# A helical minibinder against a Salinimonas porin

The target is a porin family protein from Salinimonas, or possibly one domain of it: MKRMLVAAAITTFSMNAFSAQTFSNGPTWDFVEAGYSKADVDDIDIFEPSGINLEGSVSVGENFFVNGAYRNLSDEEMTVELELSQLSLGVGYRYGMTKSTDLFAAVSFENLNAEAKLDGDSFVEGDENGFGVAIGVRSMVIDQLELSAQVKQIELDETSTTGFEAGINYYFTPALAIGATYEDRDEFTFTGAHLRYAF

The starting design is an 88-residue minibinder: SNEEMKARIKKIANFLIMALRGLQEQIMRLFAKLGYYKRLKEFEAYVDKKIAQIEALLEQEQFEEVFKRLTVLRKEMNAEEAELKAQL

The two are predicted to dock like this:
């Protein structure tokens, strides 16, 4: 189910990719990206889970967007495995503060999963659904360079978590960028790199 | 080295103990949701005692017994969780 939802979102975004191929002054909200990220978890220094990171966005009209993100990270030590995953699906609003800088706010459905395995068998698993609220900024600080930052709070049934994310993207063509992200969310620190295709 | 391997095993065991502490908290919330506060306190004390015994064995470097007891405790806690969820 989760893999099918992420695949469907990426497929939809990819079908829109032929519509724009020019440099612009502001950040694009039409893109897909794929990459690799890793996590550092406070007090669990034996593991450094790593794995796939996917994201996509499609603009809707002038100011709205729909976005999705999926992350699945794992690490294994001596037949004990730690797996972390997160699925986000959301809608948001962008406001053009300048010709090169957008402010945005978004709400999302969030699924967070953490699992410890021993000898290939699940030992403990936590799976939580909730919603997220984010505010942030994306800016083309020069024609080919994008910086971004956001704060996102995720509300779950029994708890909440607040995170900060910063990102950088370098566009070597209007359609193609390489980027990196840093996220600090309570006891988790995520870092990653990705390739972005803007459409 | 042998000492490096022992240190890694201890870190892994402590990670699994931390995972069981998370499960303990989840189950205690189920007890509270159902209003079973006396059973909540008894469950908390039981798990605390079992983990303390496991930690003592870990300090004595009895690794096989540690992992055996971690597995047993997980199964006991999963059974309790399943019983409580059936009442929701």
């Amino acid at each position: 189910m989760k893999r099918m939802l992420v695949a469907a979102a990426i497929t939809t975004f990819s079908m829109n990719a032929f519509s724009a191929q020019t440099f612009s002054n502001g950040p694009t909200w039409d893109f897909v990206e794929a990459g690799y990220s890793k996590a550092d978890v406070d007090d669990i220094d034996i593991f450094e889970p790593s794995g796939i990171n996917l994201e996509g966005s499609v603009s809707v009209g002038e100011n709205f967007f729909v976005n999705g993100a999926y992350r699945n990270l794992s690490d294994e030590e001596m037949t004990v495995e730690l797996e972390l995953s997160q699925l986000s699906l959301g809608v948001g609003y962008r406001y053009g503060m300048t010709k090169s800088t957008d402010l945005f706010a978004a709400v999302s459905f969030e699924n967070l999963n953490a699992e410890a395995k021993l000898d290939g068998d699940s030992f403990v698993e936590g799976d939580e659904n909730g919603f997220g609220v984010a505010i942030g900024v994306r800016s083309m600080v020069i024609d080919q360079l994008e910086l971004s930052a956001q704060v996102k709070q995720i509300e779950l049934d029994e708890t909440s978590t607040t995170g900060f994310e910063a990102g950088i993207n370098y566009y070597f063509t209007p359609a193609l960028a390489i980027g990196a992200t840093y996220e600090d969310r309570d006891e988790f620190t995520f870092t990653g790199a990705h390739l972005r295709y803007a459409f | 080295s042998n000492e490096e391997m022992k240190a890694r095993i201890k870190k892994i065991a402590n990670f699994l103990i931390m995972a069981l502490r998370g499960l303990q908290e989840q189950i205690m919330r189920l007890f509270a949701k159902l209003g079973y506060y006396k059973r909540l306190k008894e469950f908390e004390a039981y798990v605390d005692k079992k983990i303390a015994q496991i930690e003592a064995l870990l300090e004595q470097e009895q690794f096989e017994e540690v992992f055996k007891r971690l597995t047993v405790l997980r199964k006991e806690m999963n059974a309790e969780e399943a019983e409580l969820k059936a009442q929701l």

The site spans several strands of the target and their neighboring loops. It presents the nonpolar side chains of I44, I46, F47, M78, V80, L82, A116, L118, F123 and V124, along with the acidic D45, E77 and E158. The binder lays helix 1 across this surface, while helix 3 approaches target F123. Every structure and outcome here comes from prediction, and nothing has been measured at the bench.

Each round starts from the best design so far, and all changes are made in the binder.

## Along helix 1

Round 1 makes G22Y, at a glycine with no steady contact to the target. The result is a predicted gain, and the change is kept. The tyrosine lies against target G126 and hydrogen bonds to target E128, while binder M18 loses touch with target D43. The ring probably makes use of open space over the target's glycine, and removing a glycine from the binder may also steady the helix.

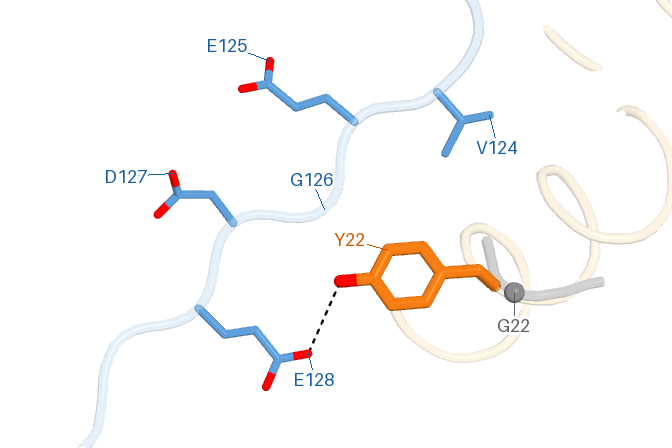
G22Y beside target G126 and E128, with the old residue in gray, the new side chain in orange and the target's residues in blue. Here and below, any dashes link polar atoms that lie close in one sampled model; some don't hold up in repeat predictions, and the text doesn't count them.

Round 2 tries F15N + L23Q. Binder F15 sits among target I44, F47, V80, L82 and A116, and binder L23 rests on target V124. This is a large predicted loss. The model no longer places the binder with confidence, so there are no new contacts to read. Polar amides are probably poor partners for these greasy surfaces, though the round cannot separate the two changes.

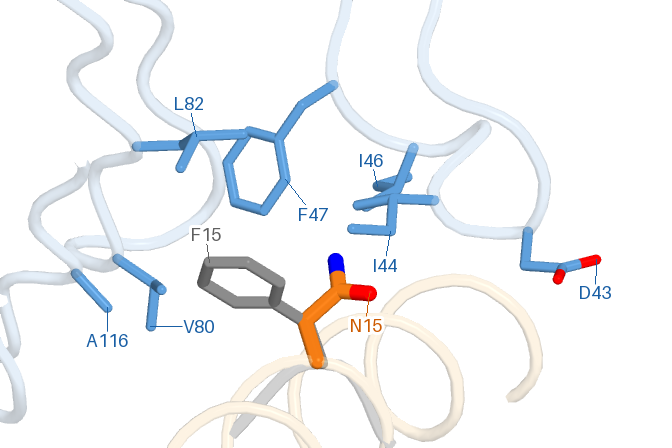
F15N, laid onto the earlier design's pose, among target I44, F47, V80, L82 and A116.

In round 3, F15A + L70V removes the same ring and shortens a helix 3 leucine that only grazes target F123. Again the predicted loss is large, and the binder has no reliable placement. Alanine is nonpolar and suits a helix, so the likely trouble is the space it leaves empty, with a contribution from L70V still possible.

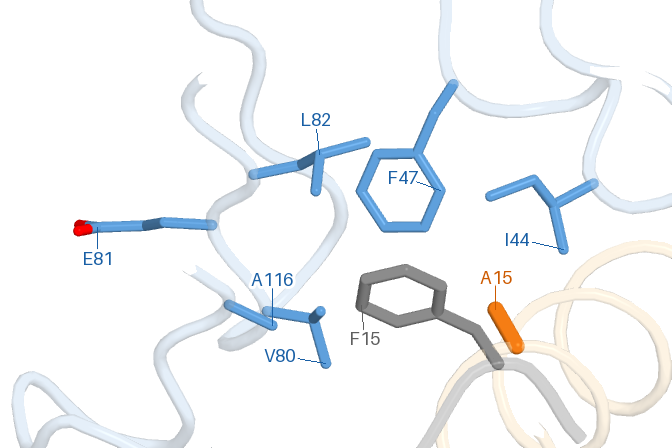
F15A with target I44, F47, V80, L82 and A116.

Round 4 combines R8K + Q26R. Binder R8 forms a salt bridge with target E77, while Q26 has no steady partner. The pair brings a predicted gain and joins G22Y in the best design so far. K8 keeps the salt bridge and leans on target M78, and R26 hydrogen bonds to the backbone of target E125. Arginine's longer reach at position 26 is an appealing explanation, but neither change is tested alone.

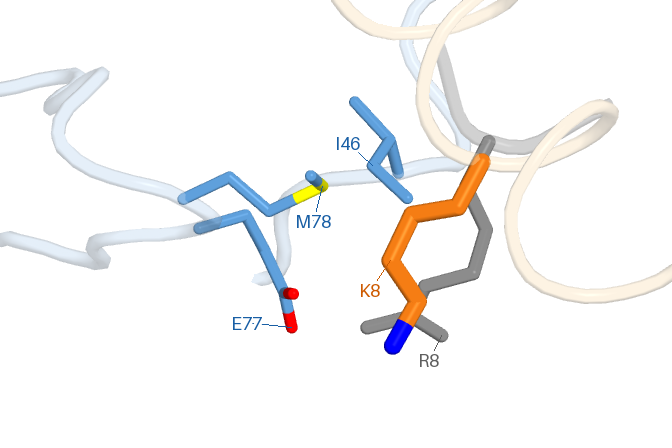
R8K near target I46, E77 and M78.

## Helix 3 and the start of helix 1

Round 5 makes F67R, replacing a helix 3 phenylalanine that has no lasting contact with the target. The prediction is essentially unchanged, and F67 stays. The arginine does form a salt bridge with target D119, but binder K11 slips off target I46. An exposed ion pair often earns little, because both charges are already comfortable in water, and that may be the case here.

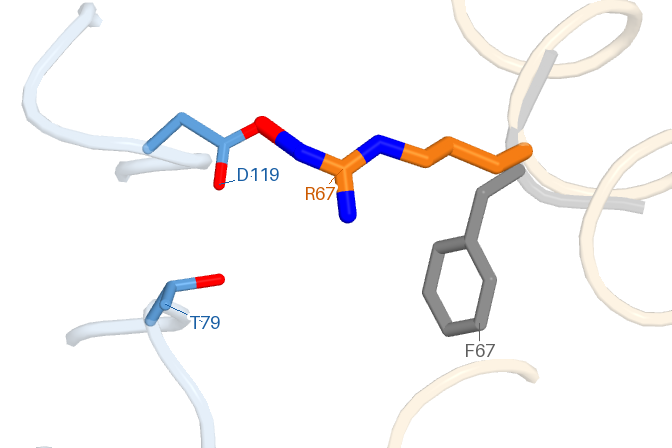
F67R with target T79 and D119.

Round 6 tries I12V + F67R, adding a change at a helix 1 isoleucine that touches target E77, M78 and V80. It comes out about even in the prediction, so neither change is adopted. R67 again pairs with target D119, while V12 keeps target E77 and V80 and trades M78 for I46. Position 12 seems able to spare a carbon while remaining branched and nonpolar.

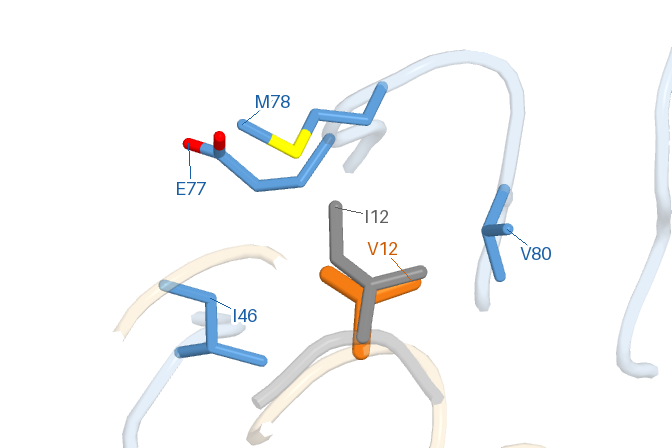
I12V among target I46, E77, M78 and V80.

In round 7, R74P replaces a helix 3 arginine that lies against target F123. A predicted loss follows, and the change is dropped. Proline still touches F123, so the contacts do not explain the result. The likelier cause is the backbone: proline lacks the amide hydrogen that a helix needs, and it may bend or loosen helix 3.

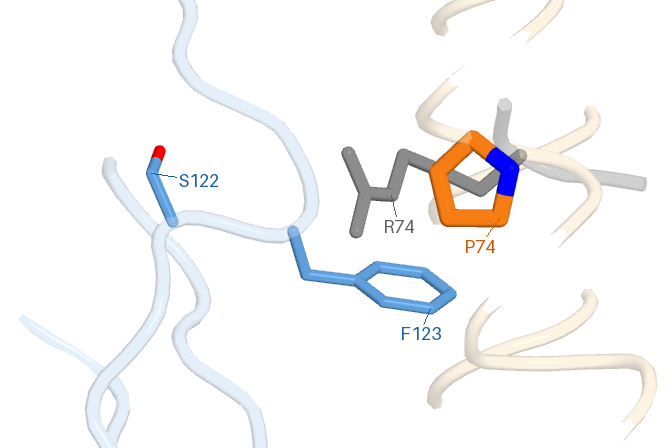
R74P beside target S122 and F123.

Round 8 makes K8L + R74E. Binder K8 pairs with target E77 and touches target M78, and binder R74 rests on target F123. Together the changes produce a large predicted loss. L8 retains M78 but gives up the salt bridge, while E74 stays against F123. The binder sheds two positive charges and acquires a negative one, which probably suits this acidic site poorly. How the cost divides between the positions is unknown.

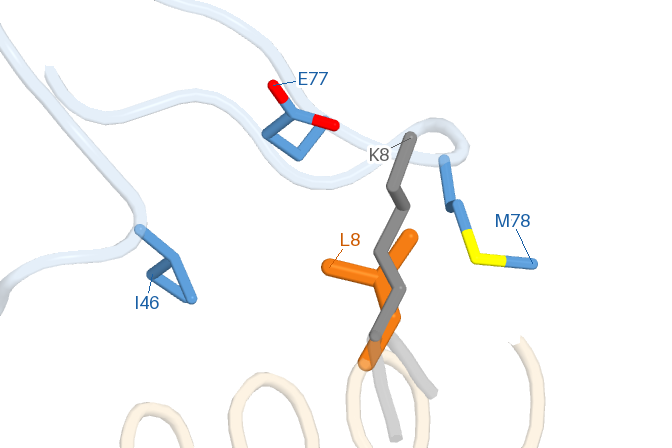
K8L with target I46, E77 and M78.

## Around target F123 and V124

Round 9 tries A19L, at a helix 1 alanine tucked against target F123 and V124. The outcome is a predicted loss, and alanine stays. Leucine touches the same residues, and binder I12 picks up target I46, but binder F15 loses target A116 and binder L23 loses target V124. The added bulk may prop the helix slightly away from the strands, at its neighbors' expense.

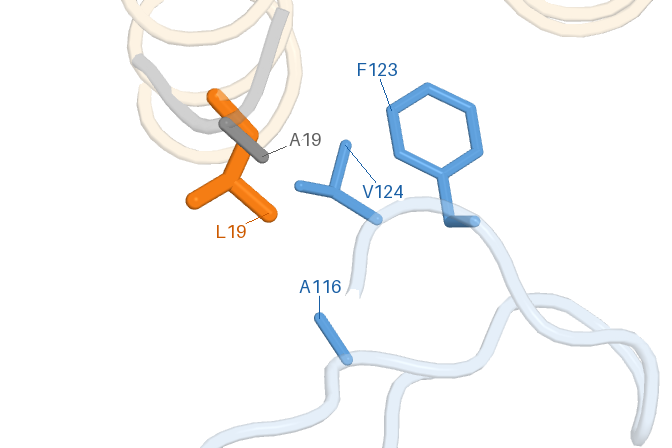
A19L near target A116, F123 and V124.

Round 10 combines N14K + N78Q, on helices 1 and 3, where neither asparagine has a steady target contact. There is no clear predicted gain or loss, and the pair is set aside. K14 finds no partner, while Q78 hydrogen bonds to the backbone of target F123. That bond may do little more than replace one to water.

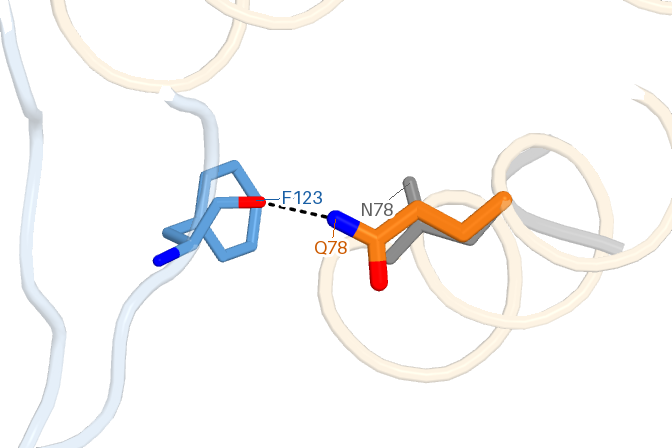
N78Q beside target F123.

Round 11 makes L16V + R74Q. Binder L16 lies between target V80, L118 and F123, and binder R74 also meets F123. The predicted loss is large, leaving no dependable model of the complex. Valine is shorter than leucine and branches closer to the backbone, so it may fail to span these residues, although R74Q could share the responsibility.

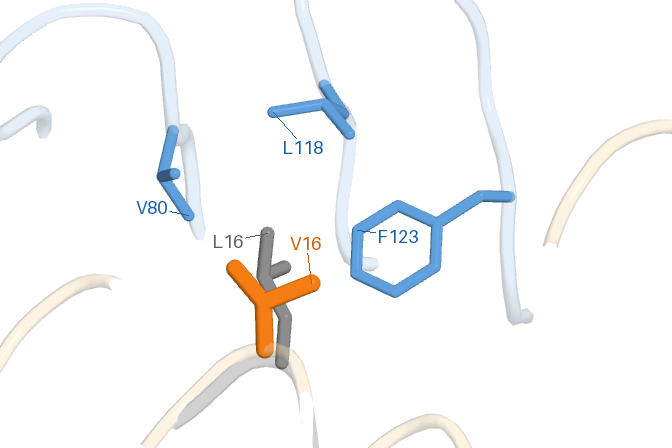
L16V with target V80, L118 and F123.

## The middle of helix 1 and its surroundings

In round 12, F15M + L70I changes the ring that sits among target I44, F47, V80, L82 and A116, along with the leucine that brushes target F123. The pair gives a large predicted loss, and the binder's position becomes uncertain. Both replacements are hydrophobic, which suggests that shape matters too. A flexible methionine may be unable to stand in for a broad, rigid ring, but its effect is not isolated from that of L70I.

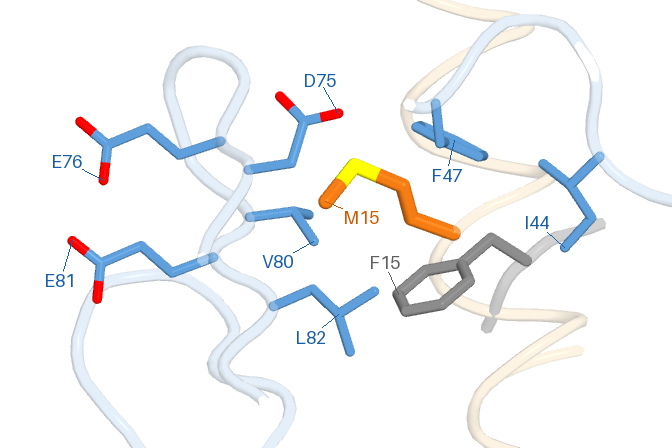
F15M among target I44, F47, V80 and L82.

Round 13 makes F15S alone, taking the ring out of that same nonpolar cluster. This too is a large predicted loss, with no confidently modelled complex. Here the result belongs to position 15. A small polar serine presumably leaves the cluster uncovered, and a need for the ring's size and shape would also fit the rounds with asparagine, alanine and methionine.

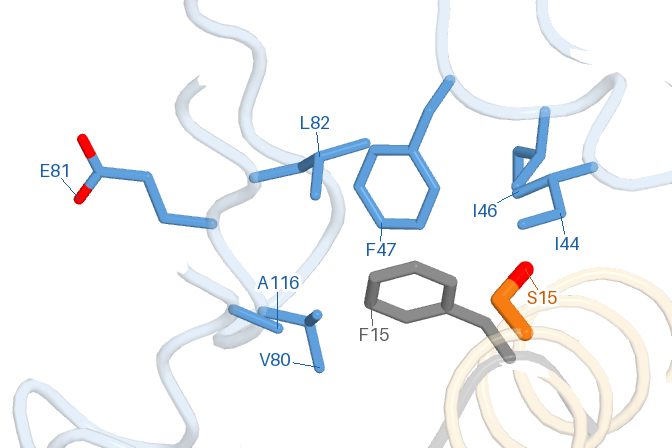
F15S with target I44, F47, V80, L82 and A116.

Round 14 tries L40K + N78Q, on helices 2 and 3, and neither original residue steadily touches the target. The prediction stays about level, so the best design so far stands. Neither new side chain makes a steady contact either. The backbone bond that Q78 forms in round 10 does not recur, which suggests that it is marginal.

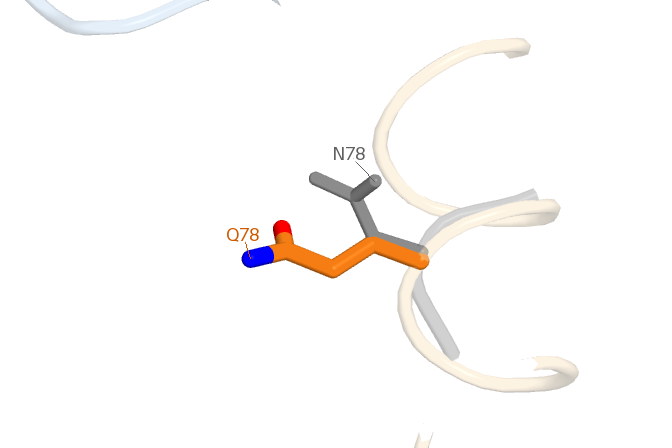
N78Q, with no target residue close enough to be drawn.

In round 15, L16I swaps the leucine between target V80, L118 and F123 for its isomer. A large predicted loss results, and the binder can no longer be placed reliably. Since size and greasiness are nearly the same, geometry is the likely cause. Isoleucine, like the valine of round 11, branches right next to the backbone, whereas leucine carries its fork farther out, where it may fit between the target's side chains.

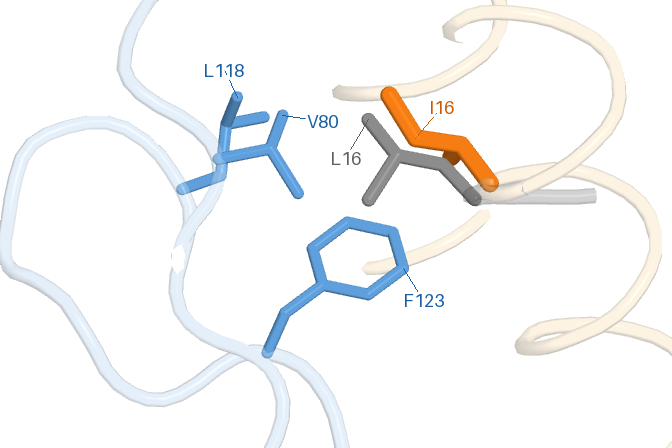
L16I among target V80, L118 and F123.

Round 16 combines A19L + N78S. Binder A19 meets target F123 and V124, while binder N78 has no steady partner. The outcome is a predicted draw, and neither change is kept. S78 makes no steady contact. L19 behaves as in round 9, holding F123 and V124 while binder F15 and L23 lose the same contacts and binder I12 gains target I46. The contacts do not explain why this pair fares better than A19L alone, so any crowding by leucine is probably modest.

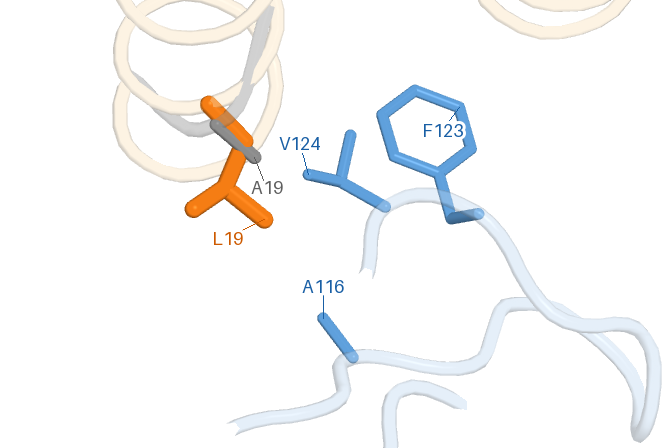
A19L with target A116, F123 and V124.

Round 17 makes L16A + L20V. Binder L16 touches target V80, L118 and F123, and binder L20 lies against F123 a turn farther along. The predicted loss is large, and no trustworthy arrangement of the two proteins emerges. Shortening both side chains probably removes much of the packing around target F123. That fits the other results at position 16, though it leaves the separate importance of L20 open.

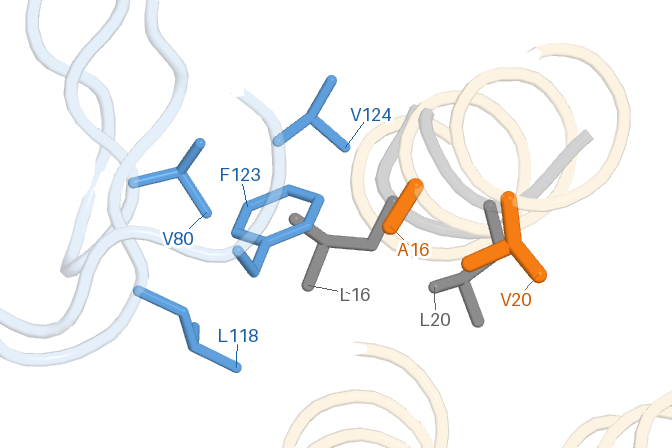
L16A + L20V near target V80, L118, F123 and V124.

Round 18 tries I12V + R74S. Binder I12 contacts target E77, M78 and V80, and binder R74 lies on target F123. The pair yields a predicted gain, and both changes are kept. V12 sits against target I46, M78 and V80, while S74 touches F123 and hydrogen bonds to its backbone. Elsewhere, binder F67 now meets target L118, and binder N78 also bonds to the F123 backbone. A small serine may let helix 3 settle closer to the strand. The even result with I12V in round 6 is consistent with that reading, but R74S is never tested alone, so the gain belongs to the pair.

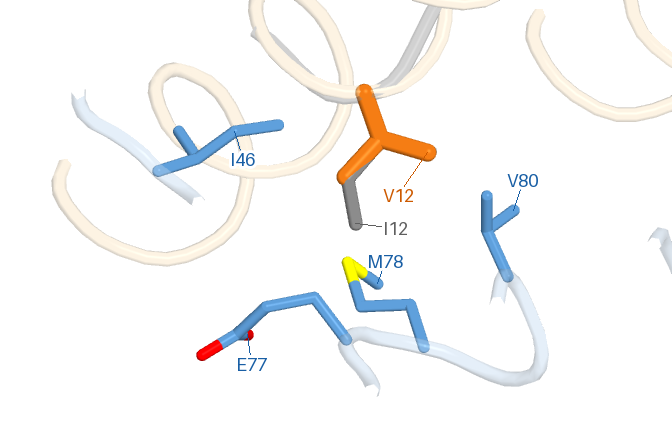
I12V with target I46, E77, M78 and V80.

## The whole interface

The best design overall carries R8K + I12V + G22Y + Q26R + R74S. It represents a large predicted gain over the start, and its interface is modelled with confidence.

Its sequence is: SNEEMKAKIKKVANFLIMALRYLQERIMRLFAKLGYYKRLKEFEAYVDKKIAQIEALLEQEQFEEVFKRLTVLSKEMNAEEAELKAQL

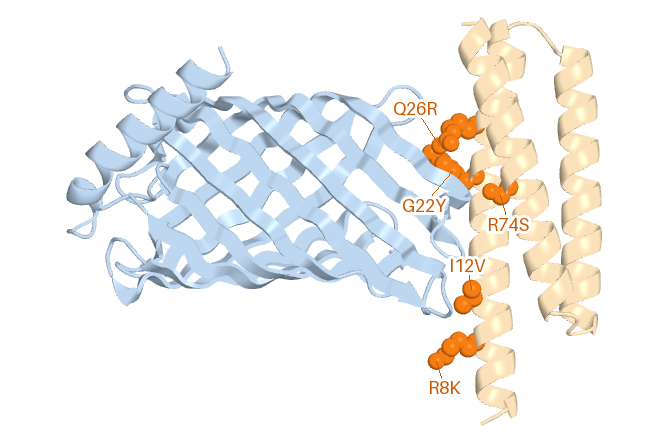
The whole final complex, with the target in pale blue, the binder in pale orange and the side chains that differ from the start as orange spheres.

The predictions favor a binder with a closely fitted hydrophobic face on helix 1. At its center are phenylalanine at position 15, against target I44, F47, V80, L82 and A116, and leucine at 16, against target V80, L118 and F123. Every variant that alters either one suffers a large predicted loss, even the conservative L16I. Binder position 12 accepts isoleucine or valine, alanine is the safer choice at 19, and leucines at 20 and 23 continue the face over target F123 and V124.

Around that core, the favored design answers the target's acids with positive side chains: binder K8 with target E77, binder K11 with target D45, and binder R29 and K33 with target E158. Binder R26 reaches the backbone of target E125. Tyrosine is preferred to glycine at 22, although its partners shift, and in the final model it rests on target V124 rather than G126 and E128. On helix 3, S74 and N78 bond to the backbone of target F123, while binder F67 and L70 cover target L118 and F123.

The predictions argue against shrinking or reshaping positions 15 and 16, putting proline at 74, or giving up the salt bridge at 8 while adding an acid at 74. They also give little reward for an extra polar contact at the rim by itself, as R67 and Q78 show, so the fit of the hydrophobic core comes first.